Client: My target is a bacterial protein with an ArsR-type helix-turn-helix domain: MESPLHRFKAEFFKALGHPVRLAILDALREGEMSVGRLAEELGLEQPSISQQLSVLRQRGFVETRKEGTSIYYRTADPKVYAFLDLGRAIFERQLKTQSDLLSELQESSPQS

My starting nanobody is: QVQLQESGGGLVQPGGSLRLSCAASGFSIKYFPLSWVRQAPGEGREWVSSITPIGGSTYYADSVKGRFTIARDNVKNTLYLLMDSLKSDDTAVYYCARSFDFFLSPESTYWGQGTQVTVSS

Structure prediction before any mutation:
Amino acid sequence: MESPLHRFKAEFFKALGHPVRLAILDALREGEMSVGRLAEELGLEQPSISQQLSVLRQRGFVETRKEGTSIYYRTADPKVYAFLDLGRAIFERQLKTQSDLLSELQESSPQS
Amino acid sequence: QVQLQESGGGLVQPGGSLRLSCAASGFSIKYFPLSWVRQAPGEGREWVSSITPIGGSTYYADSVKGRFTIARDNVKNTLYLLMDSLKSDDTAVYYCARSFDFFLSPESTYWGQGTQVTVSS
Repeated sequence: MESPLHRFKAEFFKALGHPVRLAILDALREGEMSVGRLAEELGLEQPSISQQLSVLRQRGFVETRKEGTSIYYRTADPKVYAFLDLGRAIFERQLKTQSDLLSELQESSPQS
Repeated sequence: QVQLQESGGGLVQPGGSLRLSCAASGFSIKYFPLSWVRQAPGEGREWVSSITPIGGSTYYADSVKGRFTIARDNVKNTLYLLMDSLKSDDTAVYYCARSFDFFLSPESTYWGQGTQVTVSS
């Protein structure tokens, strides 16, 4: 019998494995925002934000509230932030011990 | 439109101090990893320091650890680099950068124009 929980967990992590989607969730910590407000806060185009919000909503990380012609997004379950904060702590521990990864950033010149 | 404007560079004697500023517009800095990167004459770019979004954990290259402090003011939307105990080896153009990751991927990184720091005896 297939393990549906492992598949669900894999899809859960895939939805969070995108820098723009993580930034969207961080922006929503303090309350709901429209696509236009998120675009302003993150300095991105609205179609790009809408595309990433669609992924988050499809996977149950955000939900919508319609007011007239405006759509506002909010996190569906604030427990996601405890999870993200724990992941950040693990990542930061790795950064402290892997200074050679940070040194390799110097090879990423903005030209060419 | 996203913009980063560095300031605060200048000429300083060894052992001196400077504070660099990076004023951001077109986005809120608190949601992004932010970095200082420097380029000495004839050299490639060298990562100096980074600060995480939201909680503001800080990271430093070994060459500047204990001498430099990265800081962020979310109200002024400004990133800072406080530089103490400056050495001639710190002479460089200093850039601030906004990226979605600490690896400064070229396609997702915005750079300021840079500010010159010169440390000469």

How does it sit, numbering each chain sequentially?

Consultant: The structures and binding effects here are predictions, not measurements, and may be mistaken. In CDR1, Y31 lies against target D26, A27, E41 and L42, S28 hydrogen-bonds to target E41, and K30 forms a salt bridge with target E30. In CDR2, I54 touches target D26, while S57 and Y59 hydrogen-bond to target E92. CDR3 covers hydrophobic surfaces with F100, F102 and F103. This design is our first reference.

Client: What does I54E/R98F/F103Y do?

Consultant: The predicted effect is negative, and no reliable pose emerges. Glutamate would put a negative charge beside target D26, and phenylalanine cannot replace R98's hydrogen bond to the backbone of target L42. Either could matter, as could adding a hydroxyl where F103 meets target L105.

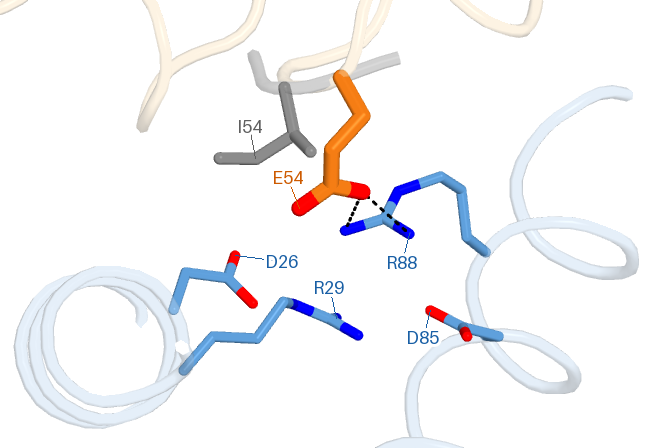
I54E near target D26 and R29, with the old side chain gray, the new one orange and target residues blue. Only one of the repeated predictions is pictured each time, with dashes for its possible hydrogen bonds; the discussion ignores those that don't recur across predictions.

Client: And I54V alone?

Consultant: It ranks about level, so the reference stays. Valine, one carbon smaller, still touches target D26 and also meets R29, but like isoleucine it offers these charged residues no polar partner.

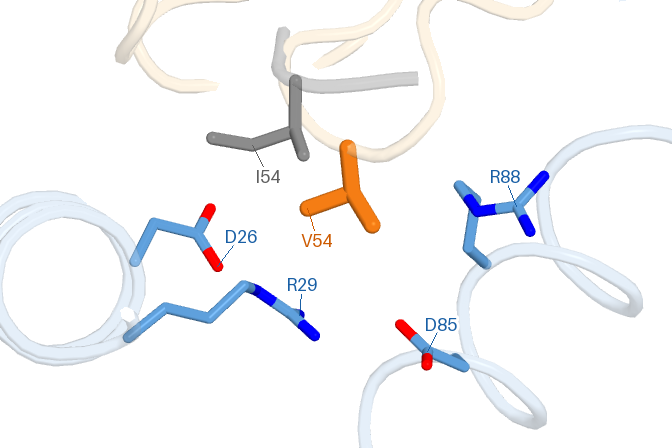
I54V beside target D26, R29, D85 and R88.

Client: How about K30R/I54R/S105P?

Consultant: This variant ranks higher and becomes the reference. R54 forms salt bridges with target D26 and E30 and hydrogen-bonds to the D26 backbone, despite the like charge of target R29 nearby. Binder R30 keeps the bridge to E30, position 105 has no stable contact before or after, and Y59 loses target E92. The new bridges are a plausible cause, though three swaps came together.

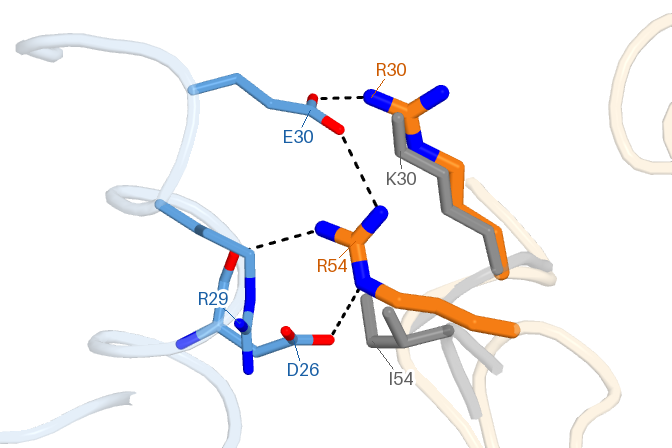
I54R and K30R with target D26, R29 and E30.

Client: From there, what about I29A/R54I/S57T?

Consultant: That is expected to hurt, and its placement is uncertain. It removes the arginine that pairs with target D26 and E30 and alters the serine bonded to target E92. Binder I29 had no lasting contact, although shrinking it might disturb its loop.

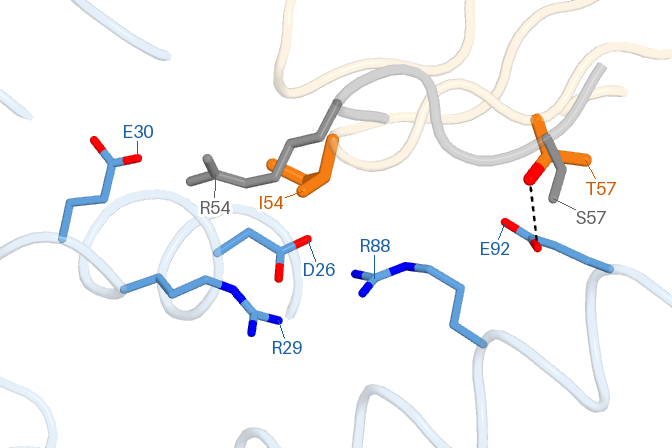
R54I and S57T near target D26, E30 and E92.

Client: What if R54I is the only swap?

Consultant: It ranks lower too, again without a dependable pose. This isolates the arginine's value in the reference, presumably because isoleucine can supply neither its salt bridges nor its hydrogen bond.

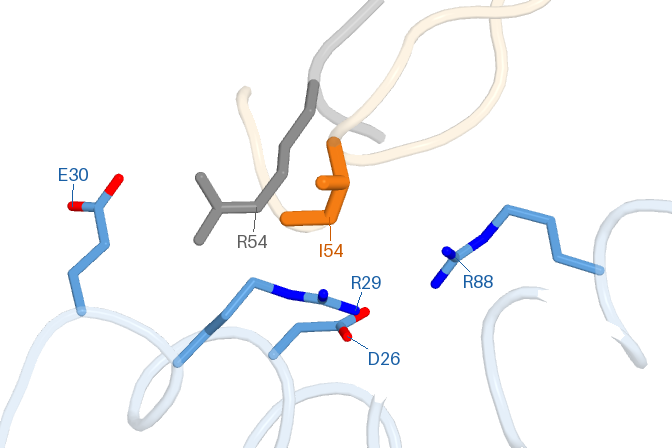
R54I beside target D26, R29 and E30.

Client: How does binder S108Y fare?

Consultant: The predicted effect is neutral, and it is not kept. Tyrosine reaches target V20, where serine had no regular partner. The pose shifts and binder Y59 regains target E92, but these additions bring no clear advantage.

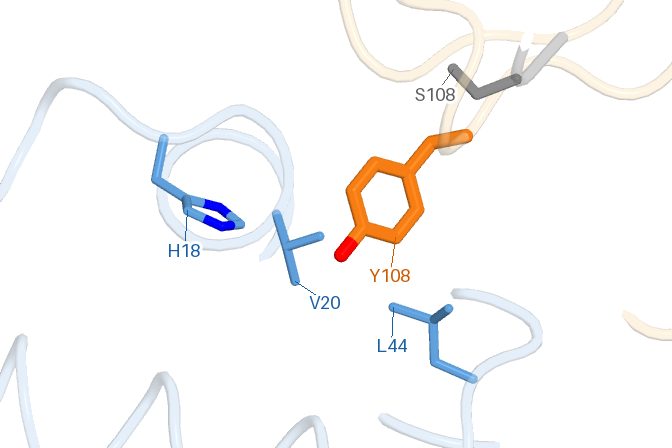
S108Y near target H18, V20 and L44, with the old binder laid onto the new pose.

Client: And G26H/F27N/F103L?

Consultant: It ranks far lower and cannot be placed with confidence. Binder F27 rested on target L42, and F103 on target L95, Q98, S99 and L102, so losing both rings may strip away hydrophobic packing. G26 only grazed the target, but glycine can matter for loop shape.

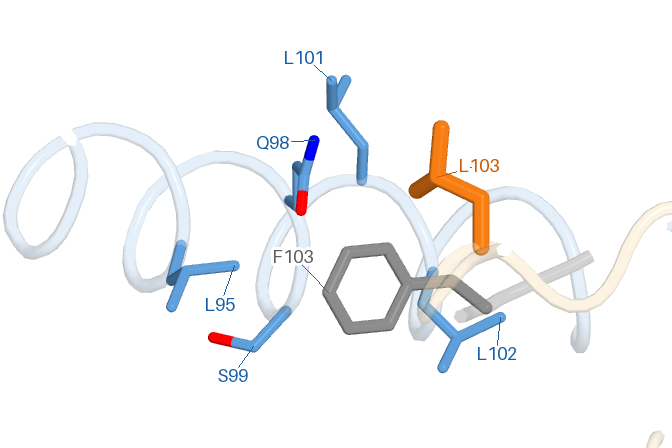
F103L among target L95, Q98, S99 and L102.

Client: What happens with F27W/S28W/Y59N?

Consultant: The predicted effect is negative, with no trustworthy pose. Two tryptophans may crowd the spot where F27 meets target L42 and S28 bonds to target E41. Asparagine would also cover less of target L95 and K96 than Y59 does.

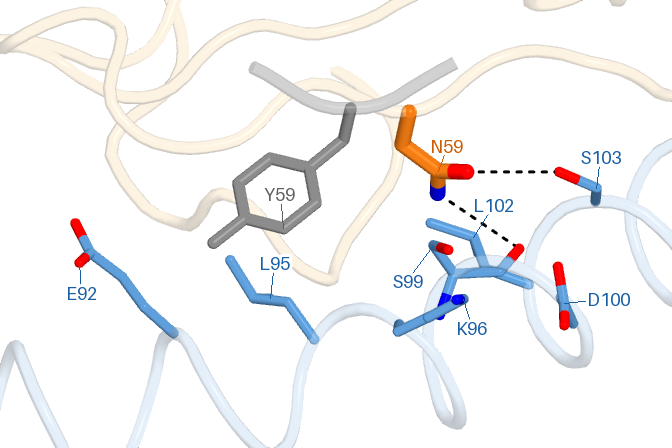
Y59N near target E92, L95 and K96.

Client: What about R30K by itself?

Consultant: The ranking hardly moves, so the reference keeps R30. Both side chains form a salt bridge with target E30, suggesting either positive residue serves, although the pose shifts.

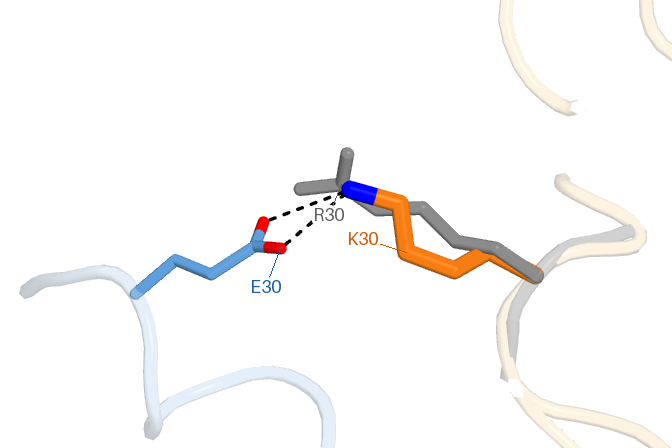
R30K beside target E30.

Client: How does Y31K/R54Q/F103Y compare?

Consultant: It is expected to hurt badly, and no convincing pose appears. Lysine removes the ring lying across target D26, A27, E41 and L42, while neutral glutamine cannot keep R54's salt bridges. F103Y adds a polar group near target leucines. Their shares of the loss cannot be separated.

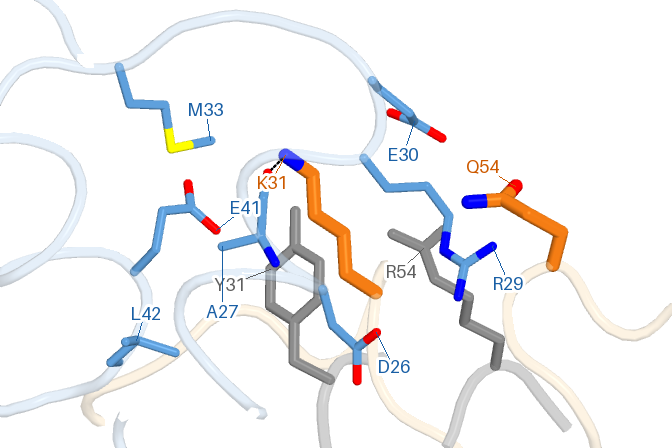
Y31K and R54Q with target D26, A27, E30, E41 and L42.

Client: And P33Y?

Consultant: This variant ranks far higher and is the new reference. Neither proline nor tyrosine holds a steady target contact, so direct contacts don't explain it. The pose shifts, with binder W47 gaining target L105, R54 packing against target R29, and Y59 against target E92. The swap may reshape CDR1 or its packing against neighbouring loops.

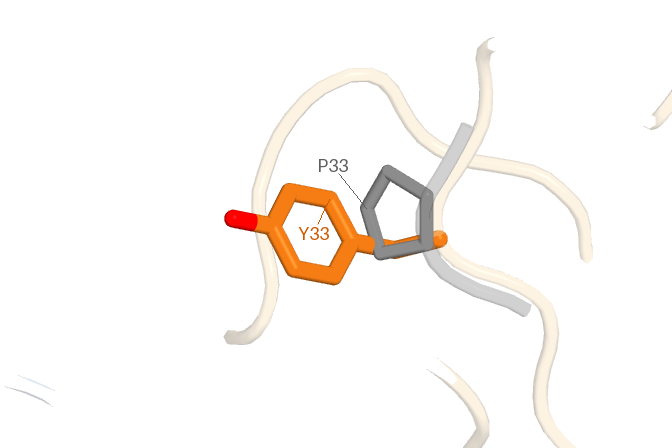
P33Y, with no target residue close enough to be drawn.

Client: What does R54N/R98K/F100Y do to that?

Consultant: The predicted effect is strongly negative. Asparagine hydrogen-bonds to target D26, but both salt bridges disappear. K98 loses arginine's faint touch on target L42, and Y100 keeps target P19, V20 and A23 but loses L44. The missing charge at 54 fits the R54I result, though all three swaps may contribute.

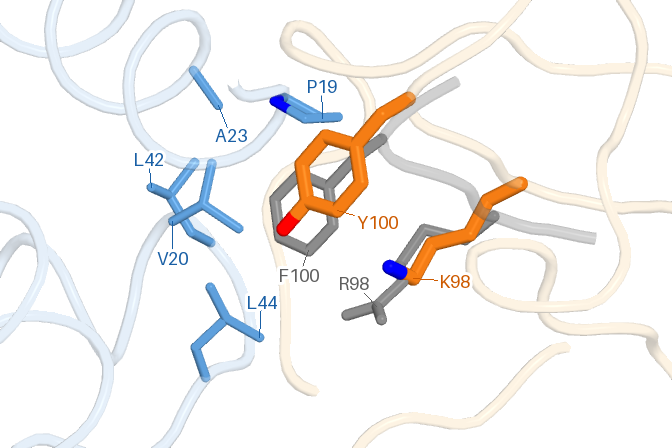
F100Y and R98K near target P19, V20, A23, L42 and L44.

Client: What about R30K/P105S/S108Y?

Consultant: It is expected to help, and all three swaps enter the reference. Y108 lies against target H18, P19 and V20, where serine made no stable contact. Binder K30 now only brushes target E30, and position 105 still has no steady partner. The tyrosine may contribute more in this setting than when it reached only V20, but this variant doesn't isolate it.

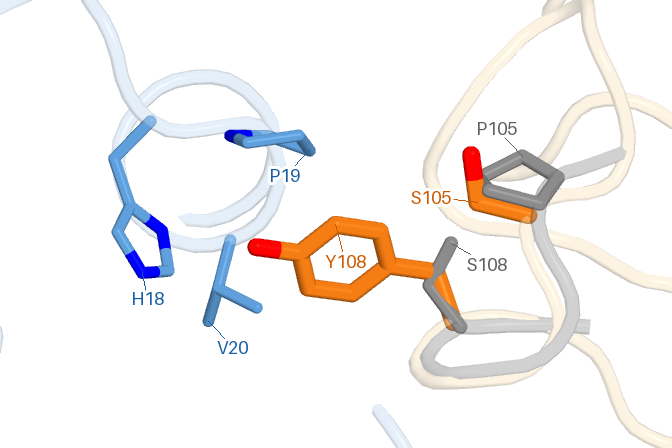
S108Y and P105S with target H18, P19 and V20.

Client: Does G26Y change anything?

Consultant: No real difference is predicted, so glycine stays. Either residue only skims target E40 and G43. A new hydrogen bond from the binder's F103 backbone to target S108 brings no evident benefit.

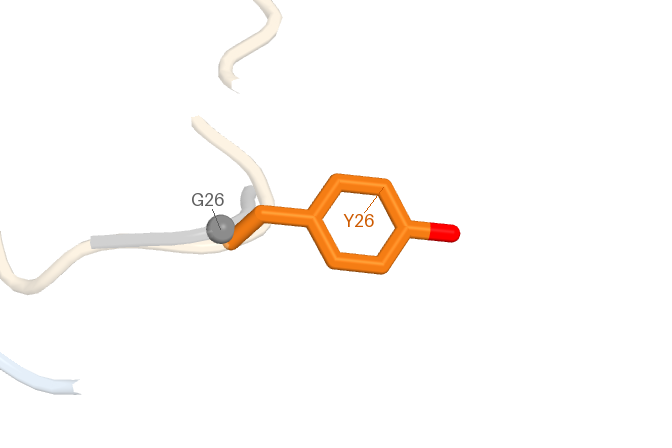
G26Y, with no target residue near enough to be shown.

Client: And R54G/S57T/Y108T?

Consultant: That ranks much lower. Glycine gives up the whole network around target D26 and E30, T108 loses the target's H18 to V20 patch, and the pose moves. T57 keeps the hydrogen bond to target E92, making the other two swaps likelier causes.

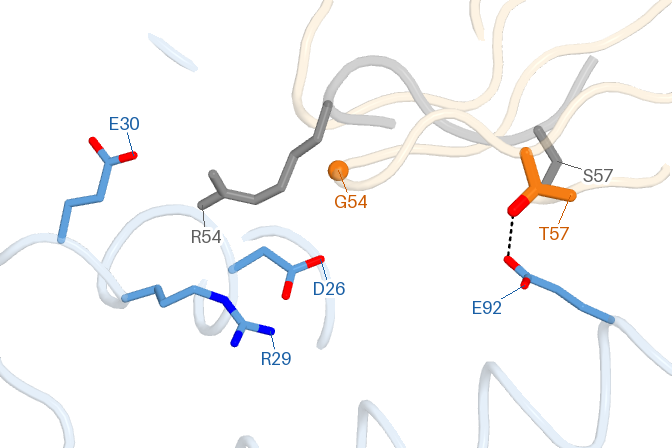
R54G and S57T near target D26, R29, E30 and E92.

Client: How about R54K?

Consultant: The predicted effect is negative. Lysine keeps the charge yet loses the salt bridges and backbone hydrogen bond, while remaining close to positive target R29. Arginine's longer reach and flat guanidinium group, with several hydrogen-bond donors, probably let it engage both acids at once.

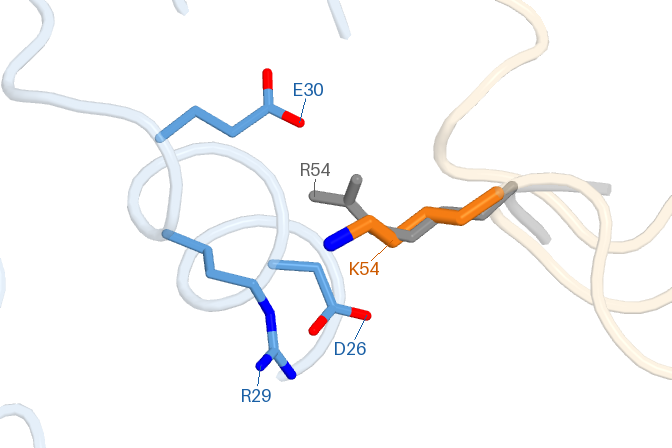
R54K beside target D26, R29 and E30.

Client: And S28K/Y31V/R54K?

Consultant: It ranks lower than the reference. K28 retains the backbone-to-backbone bond with target E41 but lacks serine's additional hydrogen bond. V31 touches target D26 and A27 without reaching E41 or L42. K54 again loses the bridges, and that swap was already unfavorable alone.

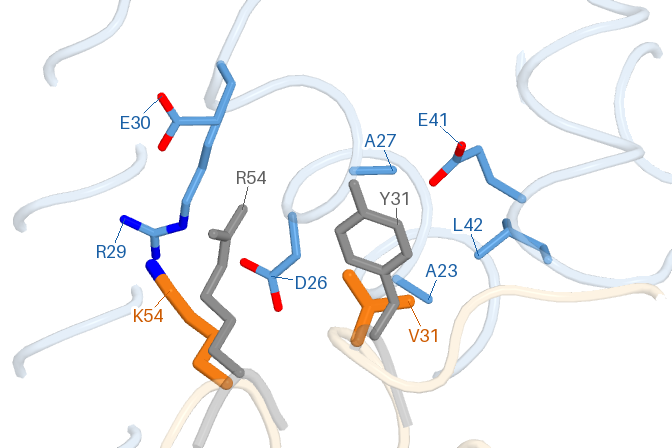
Y31V and R54K with target D26, A27, E30, E41 and L42.

Client: Which design comes out best overall?

Consultant: The one carrying P33Y/I54R/S108Y, with positions 30 and 105 back at their starting residues. It ranks far higher than the start and has a confidently predicted interface.

Its sequence is: QVQLQESGGGLVQPGGSLRLSCAASGFSIKYFYLSWVRQAPGEGREWVSSITPRGGSTYYADSVKGRFTIARDNVKNTLYLLMDSLKSDDTAVYYCARSFDFFLSPEYTYWGQGTQVTVSS

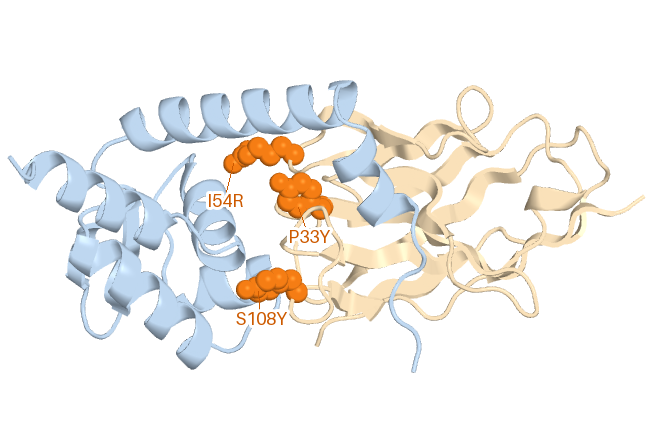
The whole final complex, target pale blue and binder pale orange, with side chains that differ from the start as orange spheres.

Client: So what does this target want from a binder?

Consultant: The predictions favor arginine at binder position 54, facing target D26 and E30, and tyrosine at 33, which seems to act indirectly. Single swaps support both choices.

They also favor aromatic cover for the target's hydrophobic patches: Y31 over target A27 and L42, F100 and Y108 around target P19 and V20, and W47, F102 and F103 along the target stretch from F91 to Q106. Hydrogen bonds run from binder S28, S57 and R98 to target E41, E92 and the L42 backbone, respectively. These preferences are less certain, resting mostly on contacts and combined swaps.

Binder position 30 accepts lysine or arginine, and 26 tolerates tyrosine. The predictions argue against replacing R54, even with lysine, and against combinations that remove the rings at 27, 31 or 103 or add bulk at 28.